A binder for this site on a type II toxin-antitoxin system HicA family toxin had to accommodate a chemically mixed surface. Basic side chains and an exposed histidine lay around a strand bearing nonpolar residues, beside a helix that combined greasy and acidic groups. The starting binder was a nanobody (VHH), numbered here sequentially rather than by an antibody scheme.

Target sequence: MPNLKRSKLLGWLGRQPDVWVEHKGGKHPDLVHVGHGADERRMVLPSHNRSDAYPIGIIQELAQLLGIEDWHKLPEFVRNKVVLHAVG

Starting nanobody: QVQLQESGGGLVQAGGSLRLSCAASGSTSSIYDSGWYRQAPGKLRELVAAIASDGGTSYADSVKGRFTISRDNAKNTVYLQMNSLKAEDTAVYYCNAGLLRGLLIQDYWGQGTQVTVSS

Predicted starting complex, target first:
């Protein structure tokens, strides 16, 4: 399983069209928003103290949210700084 | 299942204030977060303010310092205090509640309440 660091994932998400991350402060996990308007979808992105890897289940759900058919590609896209053409 | 009912909208002069209320019923203990969105004619619905079940808040940049979201857990009601209103705040305001299903959030919406800010 490739390591996917939180800081790299958050940076990569911020570069994607129609994706933004909501920071609620304190101990609240971030929320990933995809899309706009009434069709906007959201996902909890759990906090991982000092962990360098997200569990497979989180990667799979995030890939589903982003419209990535093969979740194995998500870590590759982050590492290679791929910008998705359409999200959602 | 959650049902949401907004109230408190209306017509107000620029510089004025309004307080919106959103009463939730149904599976309210399952609410992960609540919020207010707004939609002006010809524009997409946008997030205005959100509040998590444990009190964390977020705001759109355009309303920071002017709007405050709060919650009364005893009444299952979320409020949006809107101060220093501007013409650009004119919109239909929608209450939102998100219920967590795994890591994905299922969103529920009220019917909306009109806020009109006259110059």
């Amino acid at each position: 399983m490739p390591n996917l660091k939180r800081s790299k994932l958050l940076g990569w998400l911020g570069r994607q069209p129609d994706v933004w991350v909501e920071h609620k402060g304190g101990k609240h996990p971030d929320l990933v928003h995809v899309g706009h308007g009434a069709d906007e979808r959201r996902m909890v992105l759990p906090s991982h103290n000092r962990s360098d890897a997200y569990p497979i289940g989180i990667i799979q759900e995030l890939a589903q949210l982003l419209g990535i058919e093969d979740w194995h590609k998500l870590p590759e896209f982050v590492r290679n700084k791929v910008v998705l053409h359409a999200v959602g | 299942q959650v049902q949401l009912q907004e109230s408190g909208g209306g017509l107000v002069q620029a510089g004025g204030s309004l307080r919106l209320s959103c009463a939730a019923s149904g599976s309210t203990s399952s609410i992960y977060d609540s919020g207010w969105y707004r939609q002006a004619p010809g524009k997409l619905r946008e997030l205005v303010a959100a509040i998590a079940s444990d009190g964390g808040t977020s705001y759109a940049d355009s309303v920071k310092g002017r709007f405050t979201i709060s919650r009364d857990n005893a009444k299952n009601t979320v409020y949006l205090q809107m101060n220093s209103l501007k013409a650009e705040d004119t919109a239909v305001y929608y209450c939102n509640a998100g219920l967590l299903r795994g890591l994905l959030i299922q969103d529920y919406w009220g019917q909306g309440t009109q806020v009109t800010v006259s110059s």

In the starting model, the binder's CDR3 paired its backbone with the target strand at R42 and V44 and reached the helix carrying I58, E61 and L65. CDR1 met target K24, R42 and V44, CDR2 met H28 and E22, and framework residues touched W20, H36 and G37. All structures and outcomes here were computed, and no binding was measured. Each variant was built on, and compared with, the best design so far, called the baseline.

## Variant 1: G56Q

With G56Q introduced into the binder, predicted binding improved. The CDR2 glycine had only grazed target H28, whereas glutamine packed against that residue and hydrogen-bonded to it. Giving the histidine a side chain to rest on probably accounted for the gain, and G56Q was carried forward.

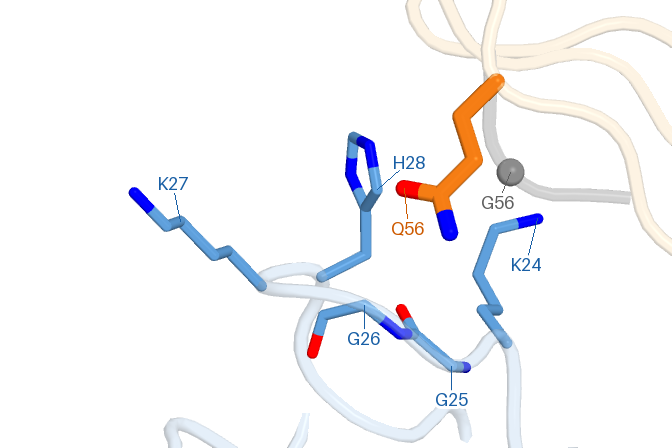
G56Q near target K24 and H28, with the old side chain gray, the new one orange and target residues blue. Only one of the repeated predictions is pictured each time, with dashes for its possible hydrogen bonds; a bond that most other predictions lack is treated as absent in the text.

## Variant 2: Y32R+L103T

Introducing Y32R+L103T lowered predicted binding sharply. Y32 in CDR1 had rested on target V44, while L103 in CDR3 had packed against M43, V44, P46, I58 and E61. The variant could not be placed reliably on the target. Either a new charge beside V44 or a short, branched residue on the paired backbone could have been responsible.

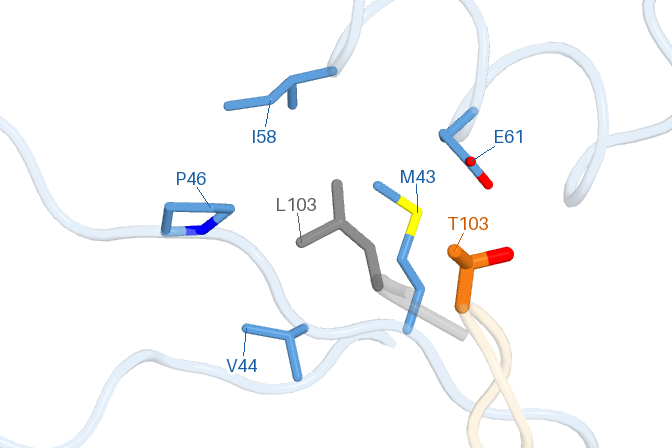
L103T laid onto the earlier design's pose, with target M43, V44, P46, I58 and E61.

## Variant 3: L103F+I105Y

The computed outcome for L103F+I105Y was a large loss against the baseline. Both original CDR3 residues paired with the target backbone, and I105 also packed on target L31, R42 and V44. With the aromatic rings in place, no dependable pose emerged. Crowding was a plausible cause, although neither mutation was tested alone.

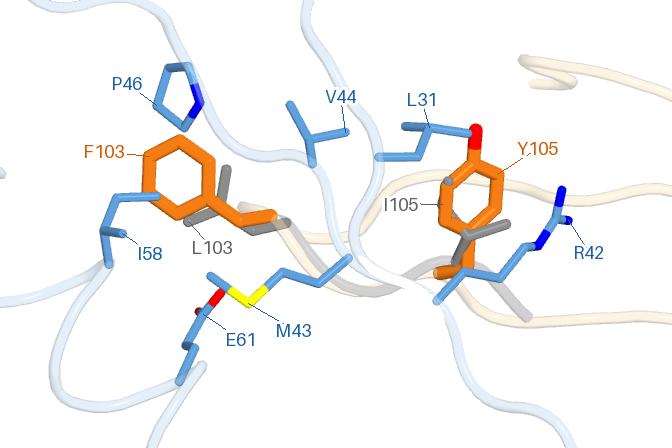
L103F+I105Y with target L31, R42, M43, V44, I58 and E61.

## Variant 4: Q56A

Q56A did essentially nothing to predicted binding. Alanine gave up the hydrogen bond to target H28 but still packed against it, suggesting that the earlier gain over glycine owed more to modest packing, or a less flexible loop, than to that bond. The baseline kept Q56.

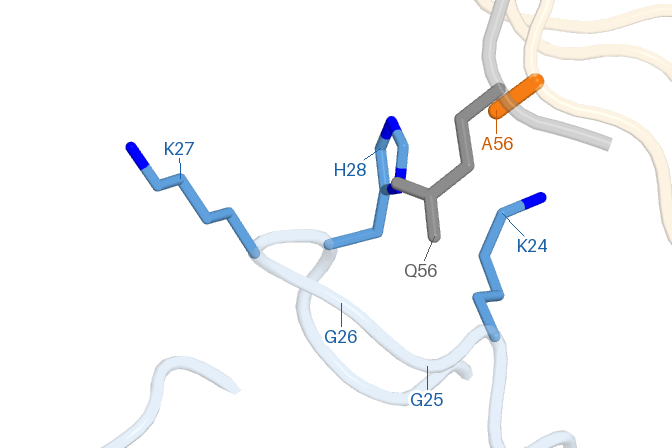
Q56A near target K24 and H28.

## Variant 5: D33N

When D33N was introduced, modelled binding weakened greatly. D33 in CDR1 had formed salt bridges with target K24 and R42. Asparagine retained only a hydrogen bond to R42, and a new backbone hydrogen bond from binder L103 to target E61 did not compensate. Because the side chains are nearly the same size, the result pointed to the negative charge.

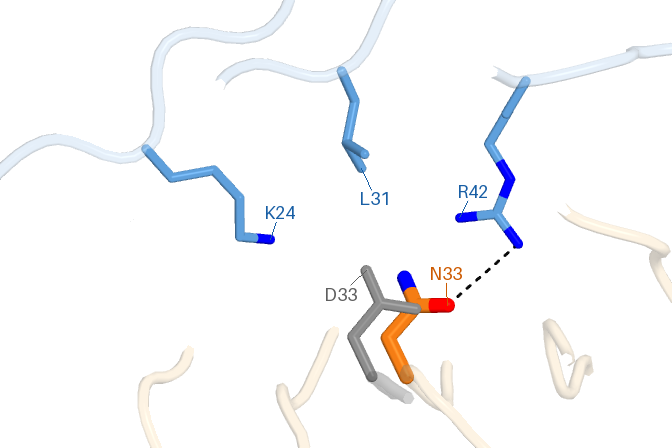
D33N with target K24, L31 and R42.

## Variant 6: L103N

Introducing L103N raised predicted binding. Asparagine preserved the backbone pairing with target V44 and packed on M43, V44 and E61, though it lost P46 and I58. It also hydrogen-bonded to E61 through both side chain and backbone, so an amide apparently suited this acidic neighbor better than leucine did. Nearby, binder L104 gained contact with target Q64, while I105 left target L31. L103N entered the baseline.

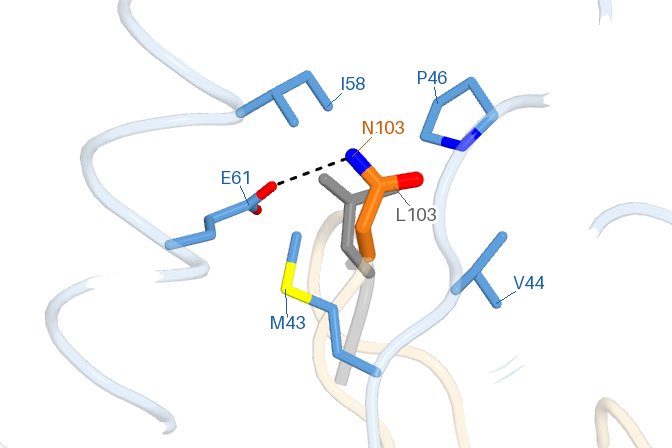
L103N with target M43, V44, P46, I58 and E61.

## Variant 7: D33Y

Relative to the updated baseline, the predicted outcome for D33Y was a loss. Here binder D33 formed a salt bridge with target R42 alone. Tyrosine packed against that arginine and hydrogen-bonded to it, but, as with asparagine, a neutral partner seemed a poor substitute for a carboxylate.

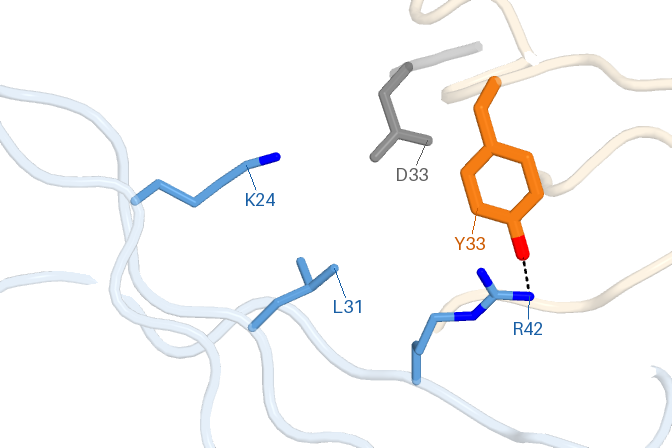
D33Y with target K24, L31 and R42.

## Variant 8: T28I

T28I made little difference to computed binding. Neither threonine nor isoleucine at this CDR1 position kept steady contact with the target, so the added hydrophobicity had no evident partner. The mutation was not retained.

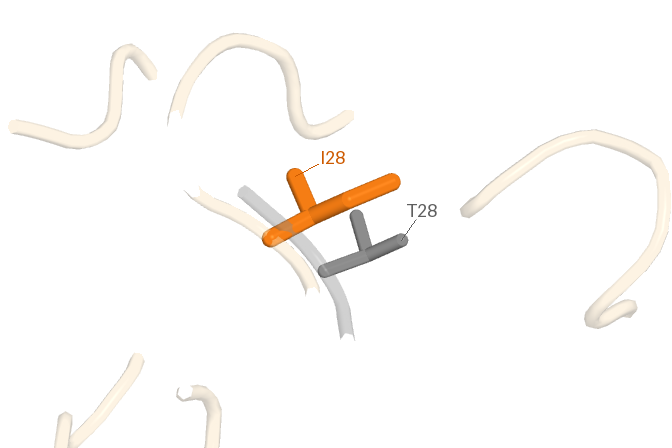
T28I, with no target residue close enough to be drawn.

## Variant 9: S29Y

With S29Y in the binder, predicted binding stayed about the same. The serine, also in CDR1, had no lasting contact with the target, and the much larger tyrosine found none either. The baseline was unchanged.

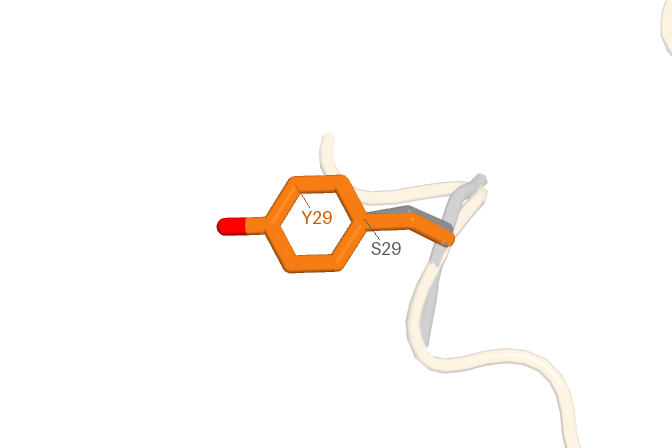
S29Y, with no target residue within drawing range.

## Variant 10: N96R+L99V

Introducing N96R+L99V increased modelled binding. At the base of CDR3, N96 had only brushed target R42, and arginine now put a positive charge close to it, an ordinarily repulsive arrangement. Position 99 made no steady contact as leucine or valine. Binder framework residue W109 gained packing on target A38, but the contacts did not clearly explain the improvement, and neither mutation could be credited alone. Both were carried forward.

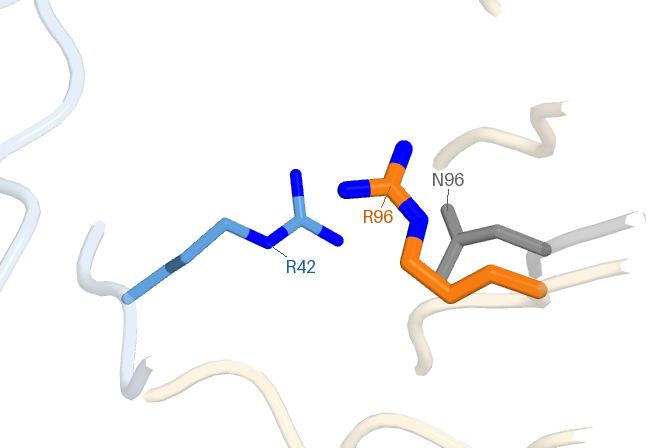
N96R beside target R42.

## Variant 11: I105E

For I105E, the predicted outcome was a heavy loss. Binder I105 had paired with the backbone of target R42 and packed across R42, M43 and V44. The glutamate variant had no reliable pose. Despite the nearby arginine, this position appeared to need nonpolar packing, and covering a carboxylate would carry a cost in lost hydration.

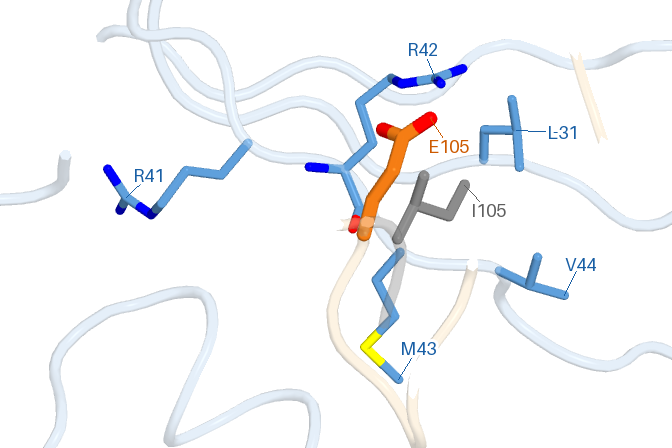
I105E laid onto the earlier design's pose, with target L31, R42, M43 and V44.

## Variant 12: L104K

L104K reduced predicted binding. L104 in CDR3 had packed between target M43 and the helix residues E61, Q64 and L65. Lysine still lay against E61 and hydrogen-bonded to Q64, but lost M43 and L65, which probably cost more than the new bond returned. Binder N103 also exchanged packing on target V44 for I58, and framework R45 gained contact with target G37.

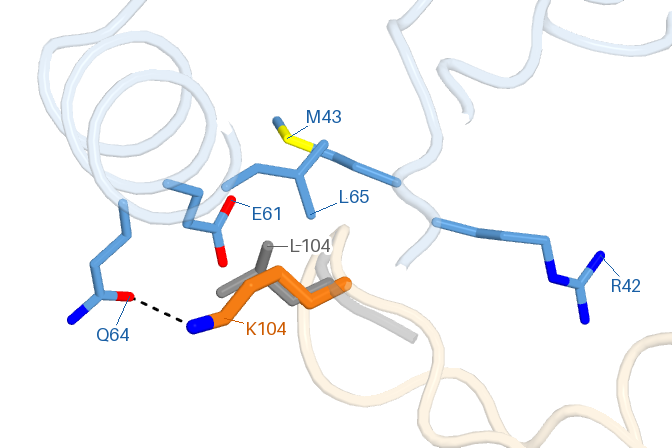
L104K with target M43, E61, Q64 and L65.

## Variant 13: L104D

Once L104D was introduced, computed binding weakened severely. Leucine's packing on target M43, E61, Q64 and L65 gave way to a complex that could not be modelled with confidence. Aspartate offers little nonpolar surface and would bring a negative charge close to E61, both likely liabilities.

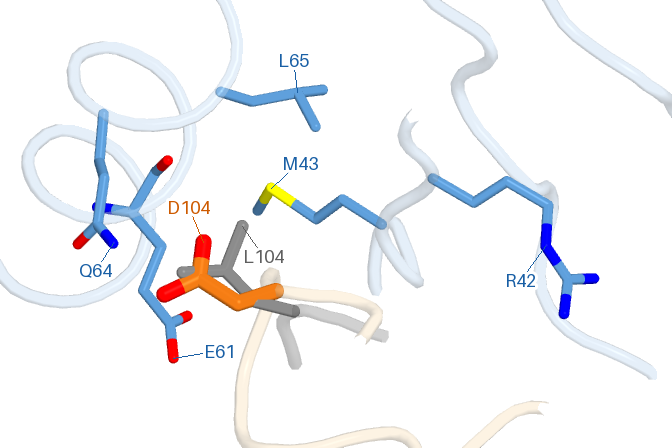
L104D laid onto the earlier design's pose, with target M43, E61, Q64 and L65.

## Variant 14: D54N

Introducing D54N lowered predicted binding. D54 in CDR2 had both packed on and hydrogen-bonded to target H28, whereas asparagine scarcely reached it. A carboxylate is a stronger hydrogen-bond acceptor than an amide, which may explain why it held the histidine better.

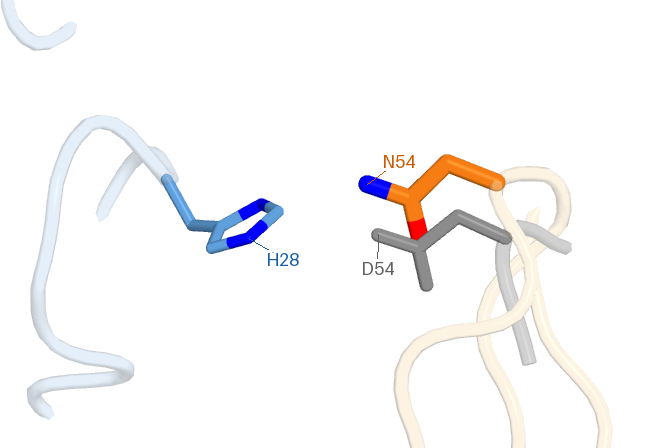
D54N beside target H28.

## Variant 15: Y32L+D54N

The modelled outcome for Y32L+D54N was a loss against the baseline. Leucine at binder position 32 made only marginal contact with target V44, where tyrosine had packed, and N54 again nearly lost target H28. Since D54N was unfavorable by itself, the contribution of Y32L remained uncertain.

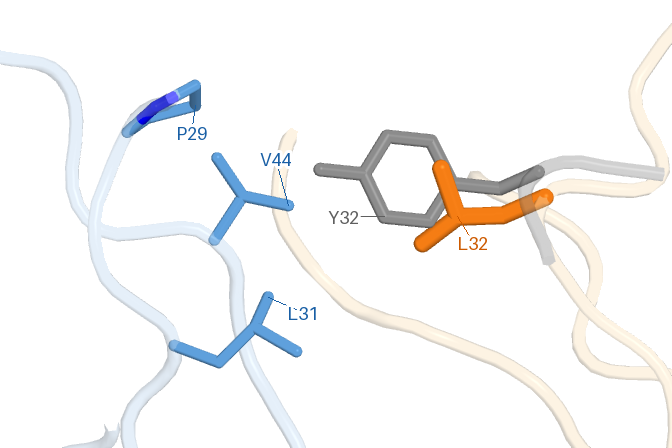
Y32L with target P29, L31 and V44.

## Variant 16: L104N

L104N cut predicted binding substantially. In place of leucine's packing, asparagine only skimmed target R42, M43, E61 and L65, and a new contact between binder L100 and target V44 did not make up the difference. This neutral replacement suggested that lost nonpolar packing, and not just added charge, underlay the losses at position 104.

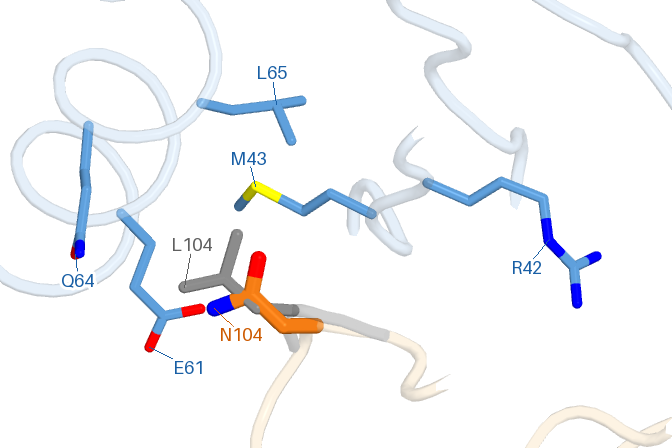
L104N with target R42, M43, E61, Q64 and L65.

## Variant 17: R96N+L104M

With R96N+L104M introduced, predicted binding weakened. Restored N96 hydrogen-bonded to target R42, removing the like-charge pairing, and methionine kept leucine's packing on target M43, E61 and L65 but not Q64. Binder W109 left target A38, while D33 regained its salt bridge to target K24 and framework L44 and R45 touched target H36 and G37. These mixed changes did not explain the loss or assign it to either mutation.

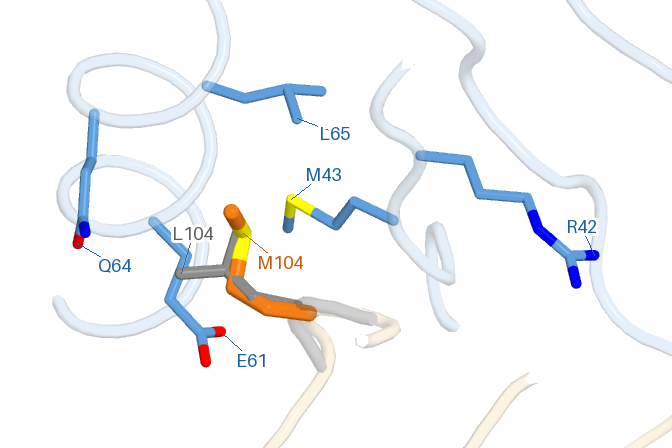
L104M with target M43, E61, Q64 and L65.

## Final design and interface preferences

The best design was variant 10, which carried G56Q+N96R+L99V+L103N. Its predicted binding was far better than that of the starting nanobody, and its interface was modelled with confidence.

Final nanobody: QVQLQESGGGLVQAGGSLRLSCAASGSTSSIYDSGWYRQAPGKLRELVAAIASDGQTSYADSVKGRFTISRDNAKNTVYLQMNSLKAEDTAVYYCRAGVLRGNLIQDYWGQGTQVTVSS

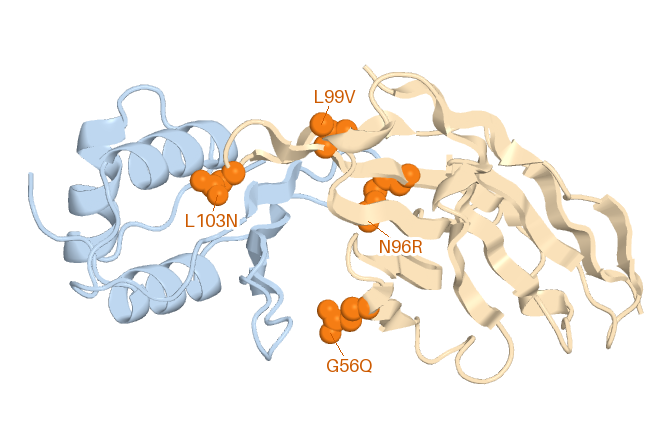
The whole final complex, with the target pale blue, the binder pale orange and side chains that differ from the start shown as orange spheres.

The predictions favored a CDR3 paired with the target backbone at R42 and V44, with binder positions 103 to 105 forming the core. Position 103 did best with asparagine hydrogen-bonding to target E61, position 104 with leucine against target M43 and L65, and position 105 with isoleucine across the strand. Around this core, they favored aspartate at binder 33 for target R42, aspartate at 54 for target H28, and a side chain at 56, even alanine, to pack on that histidine. Binder Y32 on target V44 and the salt bridge from binder D107 to target R42 persisted but were never tested alone, and R96 and V99 were supported only as a pair.

The changes to avoid, according to the predictions, were neutralizing binder D33 or D54, placing polar or charged residues at 104 or glutamate at 105, and putting aromatics at 103 and 105 together. The larger side chains tried at 28 and 29 offered no predicted benefit.